Side-chain swaps in a minibinder against the Rubisco small subunit

The target was the ribulose bisphosphate carboxylase small subunit of Prochlorococcus marinus subsp. pastoris: MPFQSSVGDYQTVATLETFGFLPPMTQEEIYDQIAYIIAQGWSPVIEHVHPSGSMQTYWSYWKLPFFGEKDLNLVVSELEACHRAYPDHHVRIIGYDAYTQSQGTAFAVFQGR

The starting design was a helical minibinder of 68 residues: ESEREMYFRQLVEIANPLGSEAAMPVFLRVFAENGFRLDEVYDLSLADLGRLVDLMTDAADEWFRENQ

The predicted pose of the binder on its target:
Amino acid sequence: MPFQSSVGDYQTVATLETFGFLPPMTQEEIYDQIAYIIAQGWSPVIEHVHPSGSMQTYWSYWKLPFFGEKDLNLVVSELEACHRAYPDHHVRIIGYDAYTQSQGTAFAVFQGR
Amino acid sequence: ESEREMYFRQLVEIANPLGSEAAMPVFLRVFAENGFRLDEVYDLSLADLGRLVDLMTDAADEWFRENQ
Repeated sequence: MPFQSSVGDYQTVATLETFGFLPPMTQEEIYDQIAYIIAQGWSPVIEHVHPSGSMQTYWSYWKLPFFGEKDLNLVVSELEACHRAYPDHHVRIIGYDAYTQSQGTAFAVFQGR
Repeated sequence: ESEREMYFRQLVEIANPLGSEAAMPVFLRVFAENGFRLDEVYDLSLADLGRLVDLMTDAADEWFRENQ
């Protein structure tokens, strides 16, 4: 069973601070998580930030949220494009649940330096 | 840069200062109030996309006034 740790309002920051201590996700695992987001009917959101700003609550959008997106490959290609444009930034993807207006899941894809 | 690409870039520029926690609720409110469906945003006509930019500009300005 994968270990999950939750620390209230600091969970995103704590996850980012420990980002380099967890095994990186494989490409297959990233694909599976994006497919899960799409299957939930959530909107993928790609965000990035320079590591000097990684403690900020708000990162920068890479383009717009993928409102109602169903094409997994499009989301992956935009993750790669974000990383090419900002190779030293952290890049994460968020599954946003428009029904509850809340973040359903979030995970890091590229670690910046 | 095409006119469509310019409008999408403007929407990102409006969204970024709001921050991720406020930007999505603002988008969703504007969509609901103006009859935009989530799954149609990327298929909007140029005229509707420009209208969405104007609506989002006004909504963001309102949000900043309310959250000072």

The site centered on a target loop carrying Y58, Y61, L64, P65 and F67, beside strands bearing E47, R92, I94, Y96, Q101 and Q103. The binder's first helix lay along Y61 and L64, its second reached from E47 to F67, and its third covered the F67 end of the loop. All structures and binding effects described here were computed, and none was measured.

The first step was L28T, in the binder's second helix, where leucine had rested against target A98 and Q101. The variant scored about level with the start and was not kept. Threonine found no lasting partner, while binder P25 moved against Q101, which may have offset the loss.

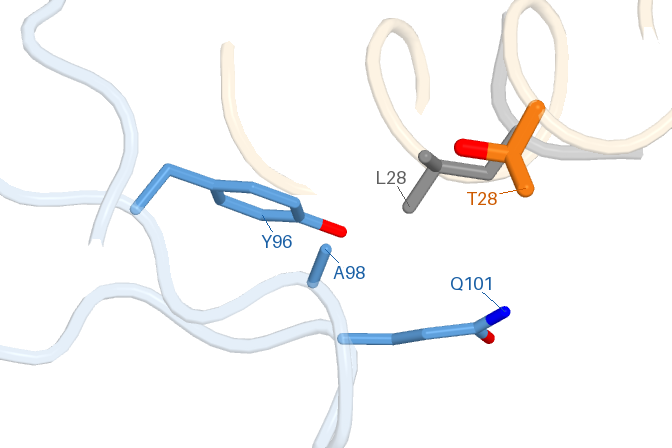
L28T near target Y96, A98 and Q101, with the old side chain gray, the new one orange and target residues blue. In every panel, a dashed line is a polar contact in that particular model; the description keeps to bonds found in a majority of the models.

The second step paired S20K with D39Y. Binder S20, in the second helix, had hydrogen-bonded to target E47, and D39, in the third, had only grazed F67. The predicted effect was strongly negative. No reliable bound arrangement emerged, so contacts could not explain the drop or assign it to either swap.

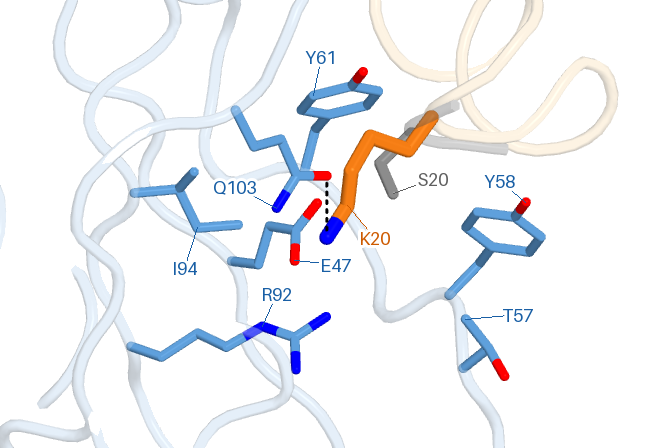
S20K among target E47, Y58, R92 and Q103.

Next came L38W, replacing a third-helix leucine that leaned on target F67. This design was predicted to bind worse than the start. Tryptophan kept F67 and reached G68, and binder S20 gained a hydrogen bond to target Q103. Despite the added contacts, the broad, rigid ring probably fitted beside F67 less well than leucine.

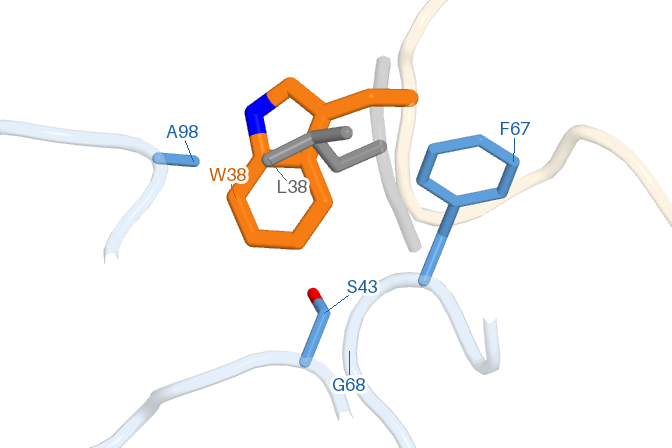
L38W beside target F67 and G68.

The fourth step combined V12W, S20L and M24Y. Valine, in the first helix, had touched target K63 and L64, serine had bonded to E47, and methionine had lain among P65, F67 and Y96. The combination scored below the start. Its placement on the target was uncertain. Added bulk and the loss of a polar partner for E47 were both plausible causes.

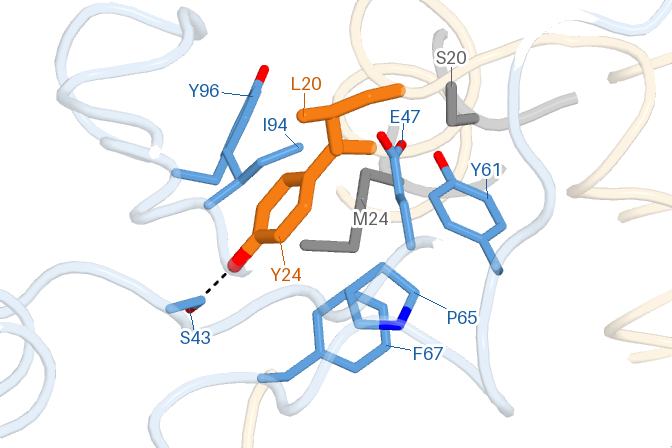
M24Y and S20L with target E47, Y61, P65, F67 and Y96.

S20R then changed only the serine that bonded to target E47. It scored slightly above the start and became the best design so far. Arginine formed a salt bridge with E47, lay along target Y58 and I94, and hydrogen-bonded to Q103. A long chain with a charged tip seemed to suit this mixed patch, although the positive charge of nearby target R92 may have limited the gain.

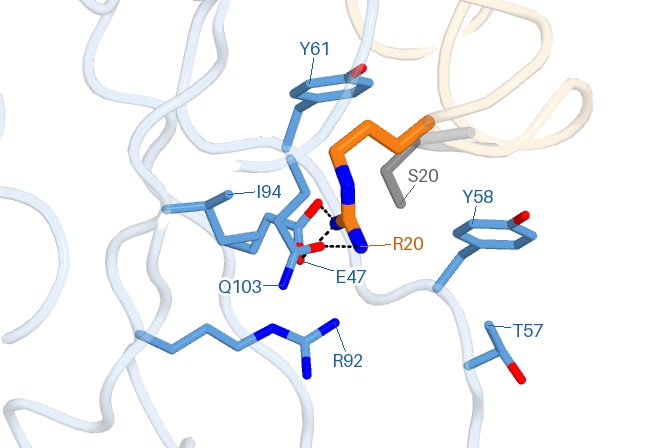
S20R among target E47, Y58, R92, I94 and Q103.

The sixth step made F8L and P25Q. Phenylalanine, in the first helix, had pressed on target L64, and proline, in the second, had brushed Q101. The pair was predicted to bind better, and both swaps were carried forward. Each new residue only skimmed the same partner, while binder V12 regained a contact with L64 lost in the previous step. Removing a proline may have steadied the helix, or the smaller leucine may have let its neighbors settle, but this step could not separate the two.

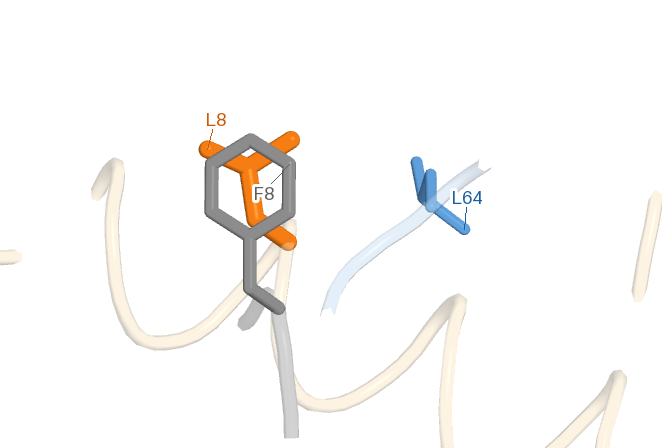
F8L next to target L64.

A15F, R20K and F31L came together. Alanine had touched target Y61, arginine had held the bridge to E47, and F31 by then had no regular partner. The predicted effect was slightly positive, and all three entered the best design so far. F15 spanned target Y61 and L64, lysine preserved the links to E47, Y58 and Q103, and L31 stayed off the interface. Binder Y42 also moved its hydrogen bond from the backbone of target L64 to that of P65. Fuller cover of the hydrophobic loop may have helped, though no single swap could be credited.

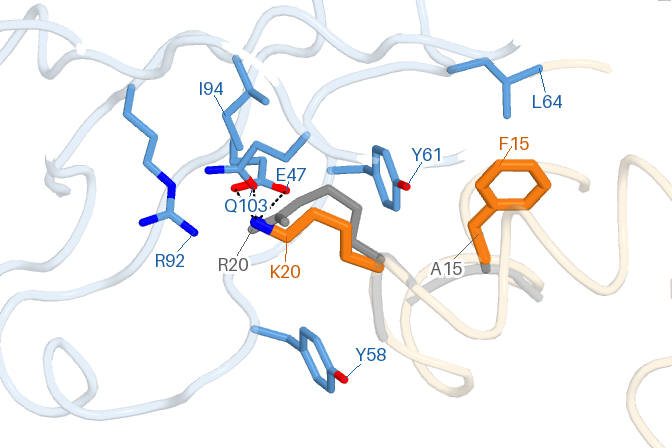
R20K and A15F with target E47, Y58, Y61, L64 and Q103.

The eighth step, K20Y, replaced the lysine that paired with target E47 and bonded to Q103. It scored below the best design so far. Tyrosine spread across target V45, Y58, Y61, Y96 and Q103, and its backbone bonded to Y61, but the salt bridge was gone. Wider packing apparently did not make up for leaving E47 without a partner.

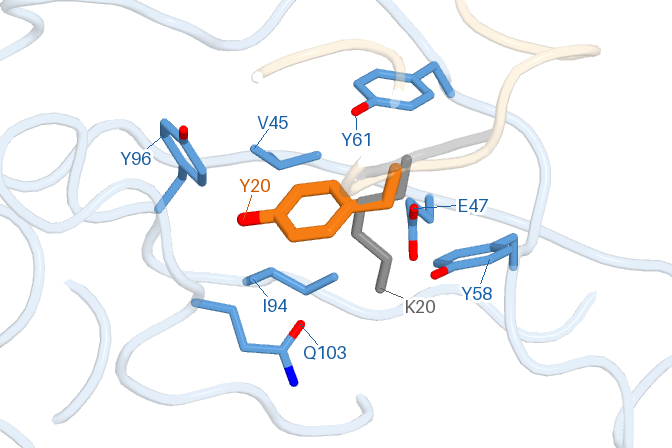
K20Y among target V45, E47, Y58, Y61, Y96 and Q103.

A23V altered a second-helix alanine that had touched target Y61 at the start but no longer did so consistently. The variant was predicted to bind far worse. Valine reached Y61, and binder F15 and Y42 added contacts with the target loop, so the contacts did not explain the loss. A branched side chain may have crowded a tight space, and valine also favors helices less than alanine does.

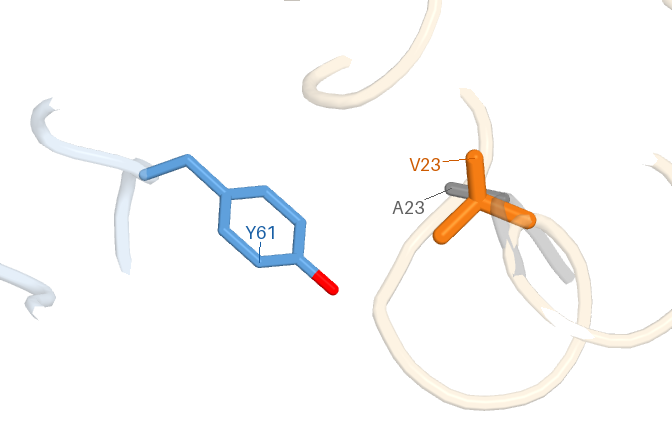
A23V beside target Y61.

The tenth step brought V12D, L38V and Y42I. Binder V12 had sat against target Y61, K63 and L64, both L38 and Y42 had met F67, and Y42 had bonded to the P65 backbone. The result scored far below the best design so far. No dependable complex was obtained. Placing a charge against hydrophobic residues, shortening the leucine and removing the tyrosine hydroxyl could each have contributed.

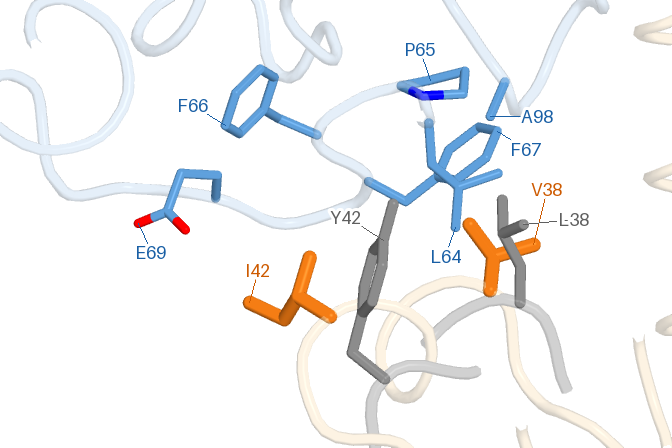
Y42I and L38V near target L64, P65, F66 and F67.

L28Q and Y42R followed, exchanging the leucine beside target Q101 and the tyrosine that held P65 and F67. Their predicted effect was large and negative. Glutamine hydrogen-bonded to target Y96 and touched A98 and Q101, while arginine left P65 and F67 for a salt bridge with E69. Since position 28 had tolerated threonine earlier, losing the tyrosine seemed the likelier cause, though it was not tested alone.

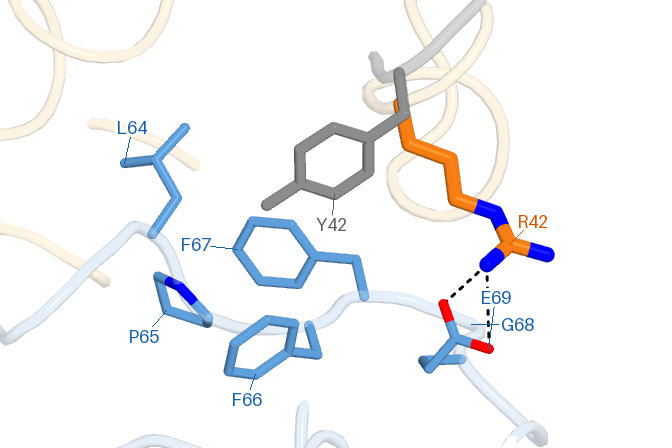
Y42R with target P65, F67 and E69.

The twelfth step was L38Y, at the leucine resting on target F67. This design was predicted to bind much worse. Tyrosine touched F67 and A98, but across the interface binder K20 lost both its bridge to target E47 and its contact with Y58. Together with L38W, this suggested that a large aromatic fitted poorly here and could shift the whole binder.

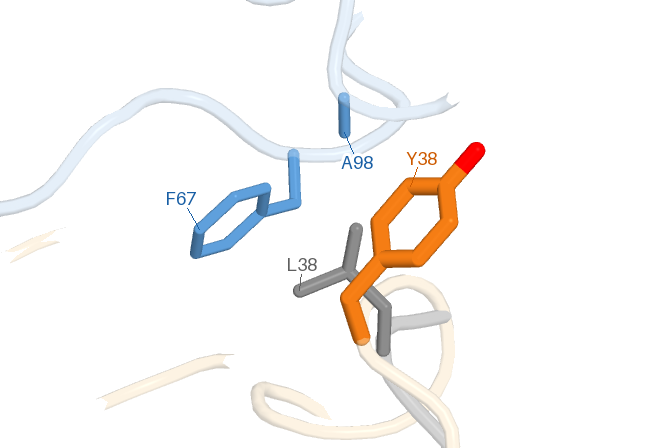
L38Y beside target F67 and A98.

D39Y and L46I changed residues in the third and fourth helices, neither in sustained contact with the target. The predicted effect was about neutral, and neither was kept. Y39 lay against target F67 and G68, I46 remained free, and binder K20 gained a bridge to target E17 while losing its Q103 hydrogen bond and Y58 contact. Gains and losses may have cancelled. K20 and Y39 coexisted here without the penalty of the second step, which suggested that the surrounding sequence mattered.

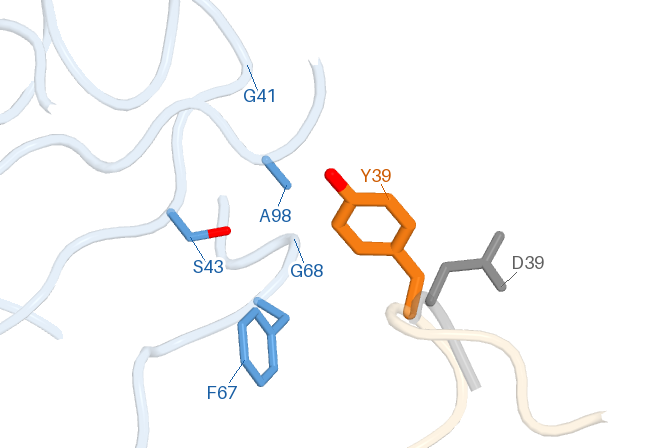
D39Y near target F67, G68 and A98.

The fourteenth step joined M6R, L8F and D39Y. Binder M6 and D39 had lacked stable partners, and L8 had lightly touched target L64. The trio scored below the best design so far. R6 stayed clear of the target, F8 pressed on L64 again, and Y39 met F67 and G68, while binder N16 lost its packing against target Y61. With the sixth step, this hinted that leucine suited position 8 better, although other swaps accompanied it both times.

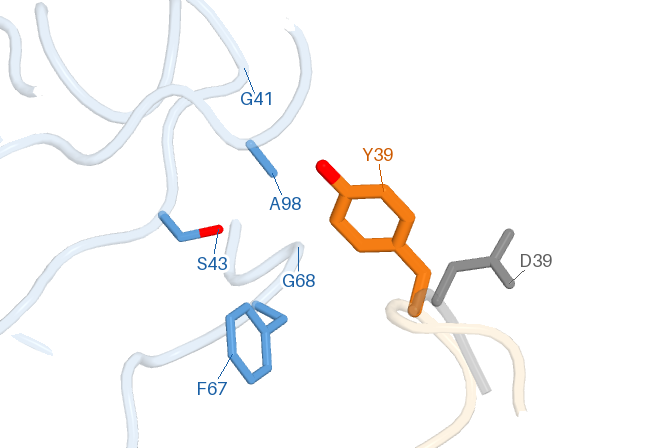
D39Y with target G41, S43, F67 and G68.

M24F, L28F and L38P replaced a methionine lying against target F67 and Y96, a leucine at Q101 and a leucine at F67. The predicted effect was sharply negative. F24 touched target Y61, P65 and Y96, F28 covered F67, Y96, A98 and Q101, and P38 still met F67. Proline may have distorted the third helix, or the new rings may have overfilled the interface.

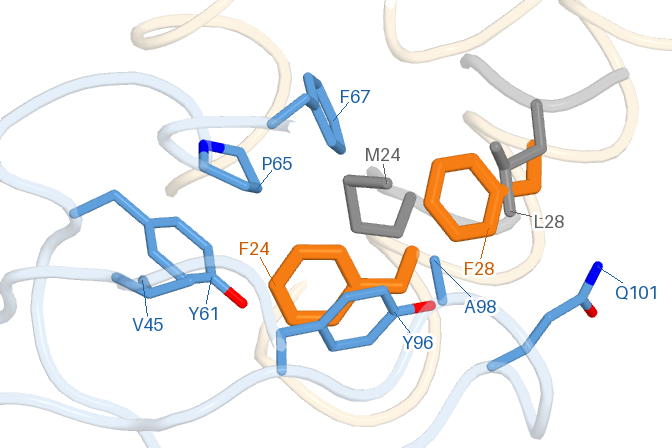
M24F and L28F among target Y61, P65, F67, Y96, A98 and Q101.

The sixteenth step made L11Y, N16W and A23F. Binder L11 had rested on target L64, N16 had touched S60 and Y61 and bonded to the Y61 backbone, and A23 had no persistent contact. The variant scored far below the best design so far. It could not be placed on the target with confidence, perhaps because three large rings left too little room for the loop.

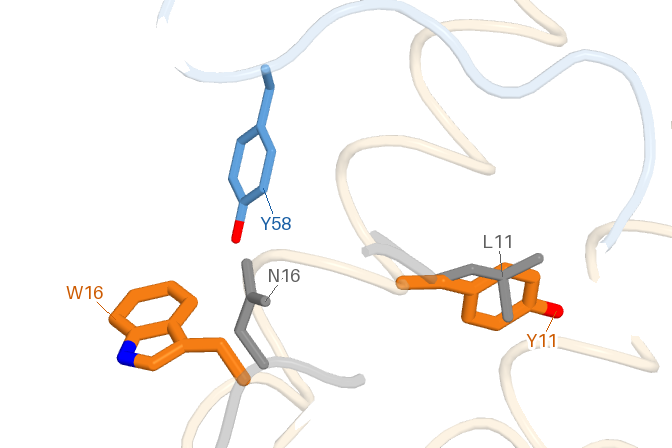
N16W and L11Y with target Y58, the old binder laid onto the new pose.

The best design overall came from the seventh step and differed from the start by F8L, A15F, S20K, P25Q and F31L. It was predicted to bind far better than the start, with moderate confidence in the modelled interface.

Its sequence was: ESEREMYLRQLVEIFNPLGKEAAMQVFLRVLAENGFRLDEVYDLSLADLGRLVDLMTDAADEWFRENQ

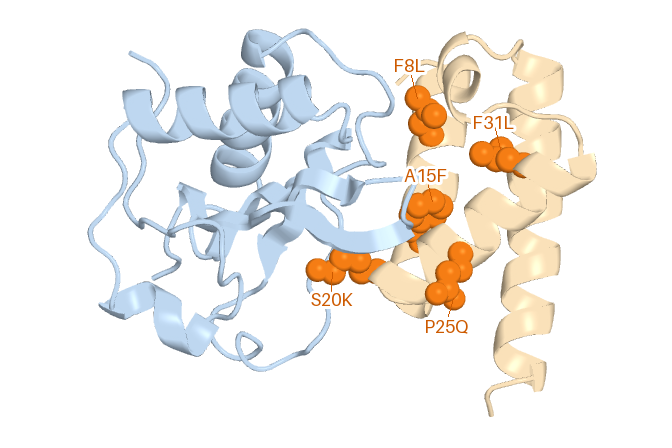
The final complex, with the target pale blue, the binder pale orange and side chains that differ from the start as orange spheres.

Against this target, the predictions favored closely fitted hydrophobic cover of the loop from Y61 to F67. Binder L11, V12 and F15 covered the patch formed by target Y61 and L64, while binder M24, F27, L38 and Y42 surrounded F67. Binder N16 and Y42 added hydrogen bonds to the loop's backbone, and every variant that replaced either scored lower, though always alongside other swaps. At binder position 20, the predictions favored a long, positive side chain reaching target E47 and Q103: arginine helped slightly on its own, and lysine served in the later background.

The predictions also favored keeping alanine at binder position 23 and leucine at 38, whereas 28 and 39 appeared more tolerant in some settings. They disfavored valine at 23, aromatics at 38, tyrosine at 20 and several bulky additions at once. Extra contacts were a poor guide, since larger side chains often touched more of the target and still scored lower.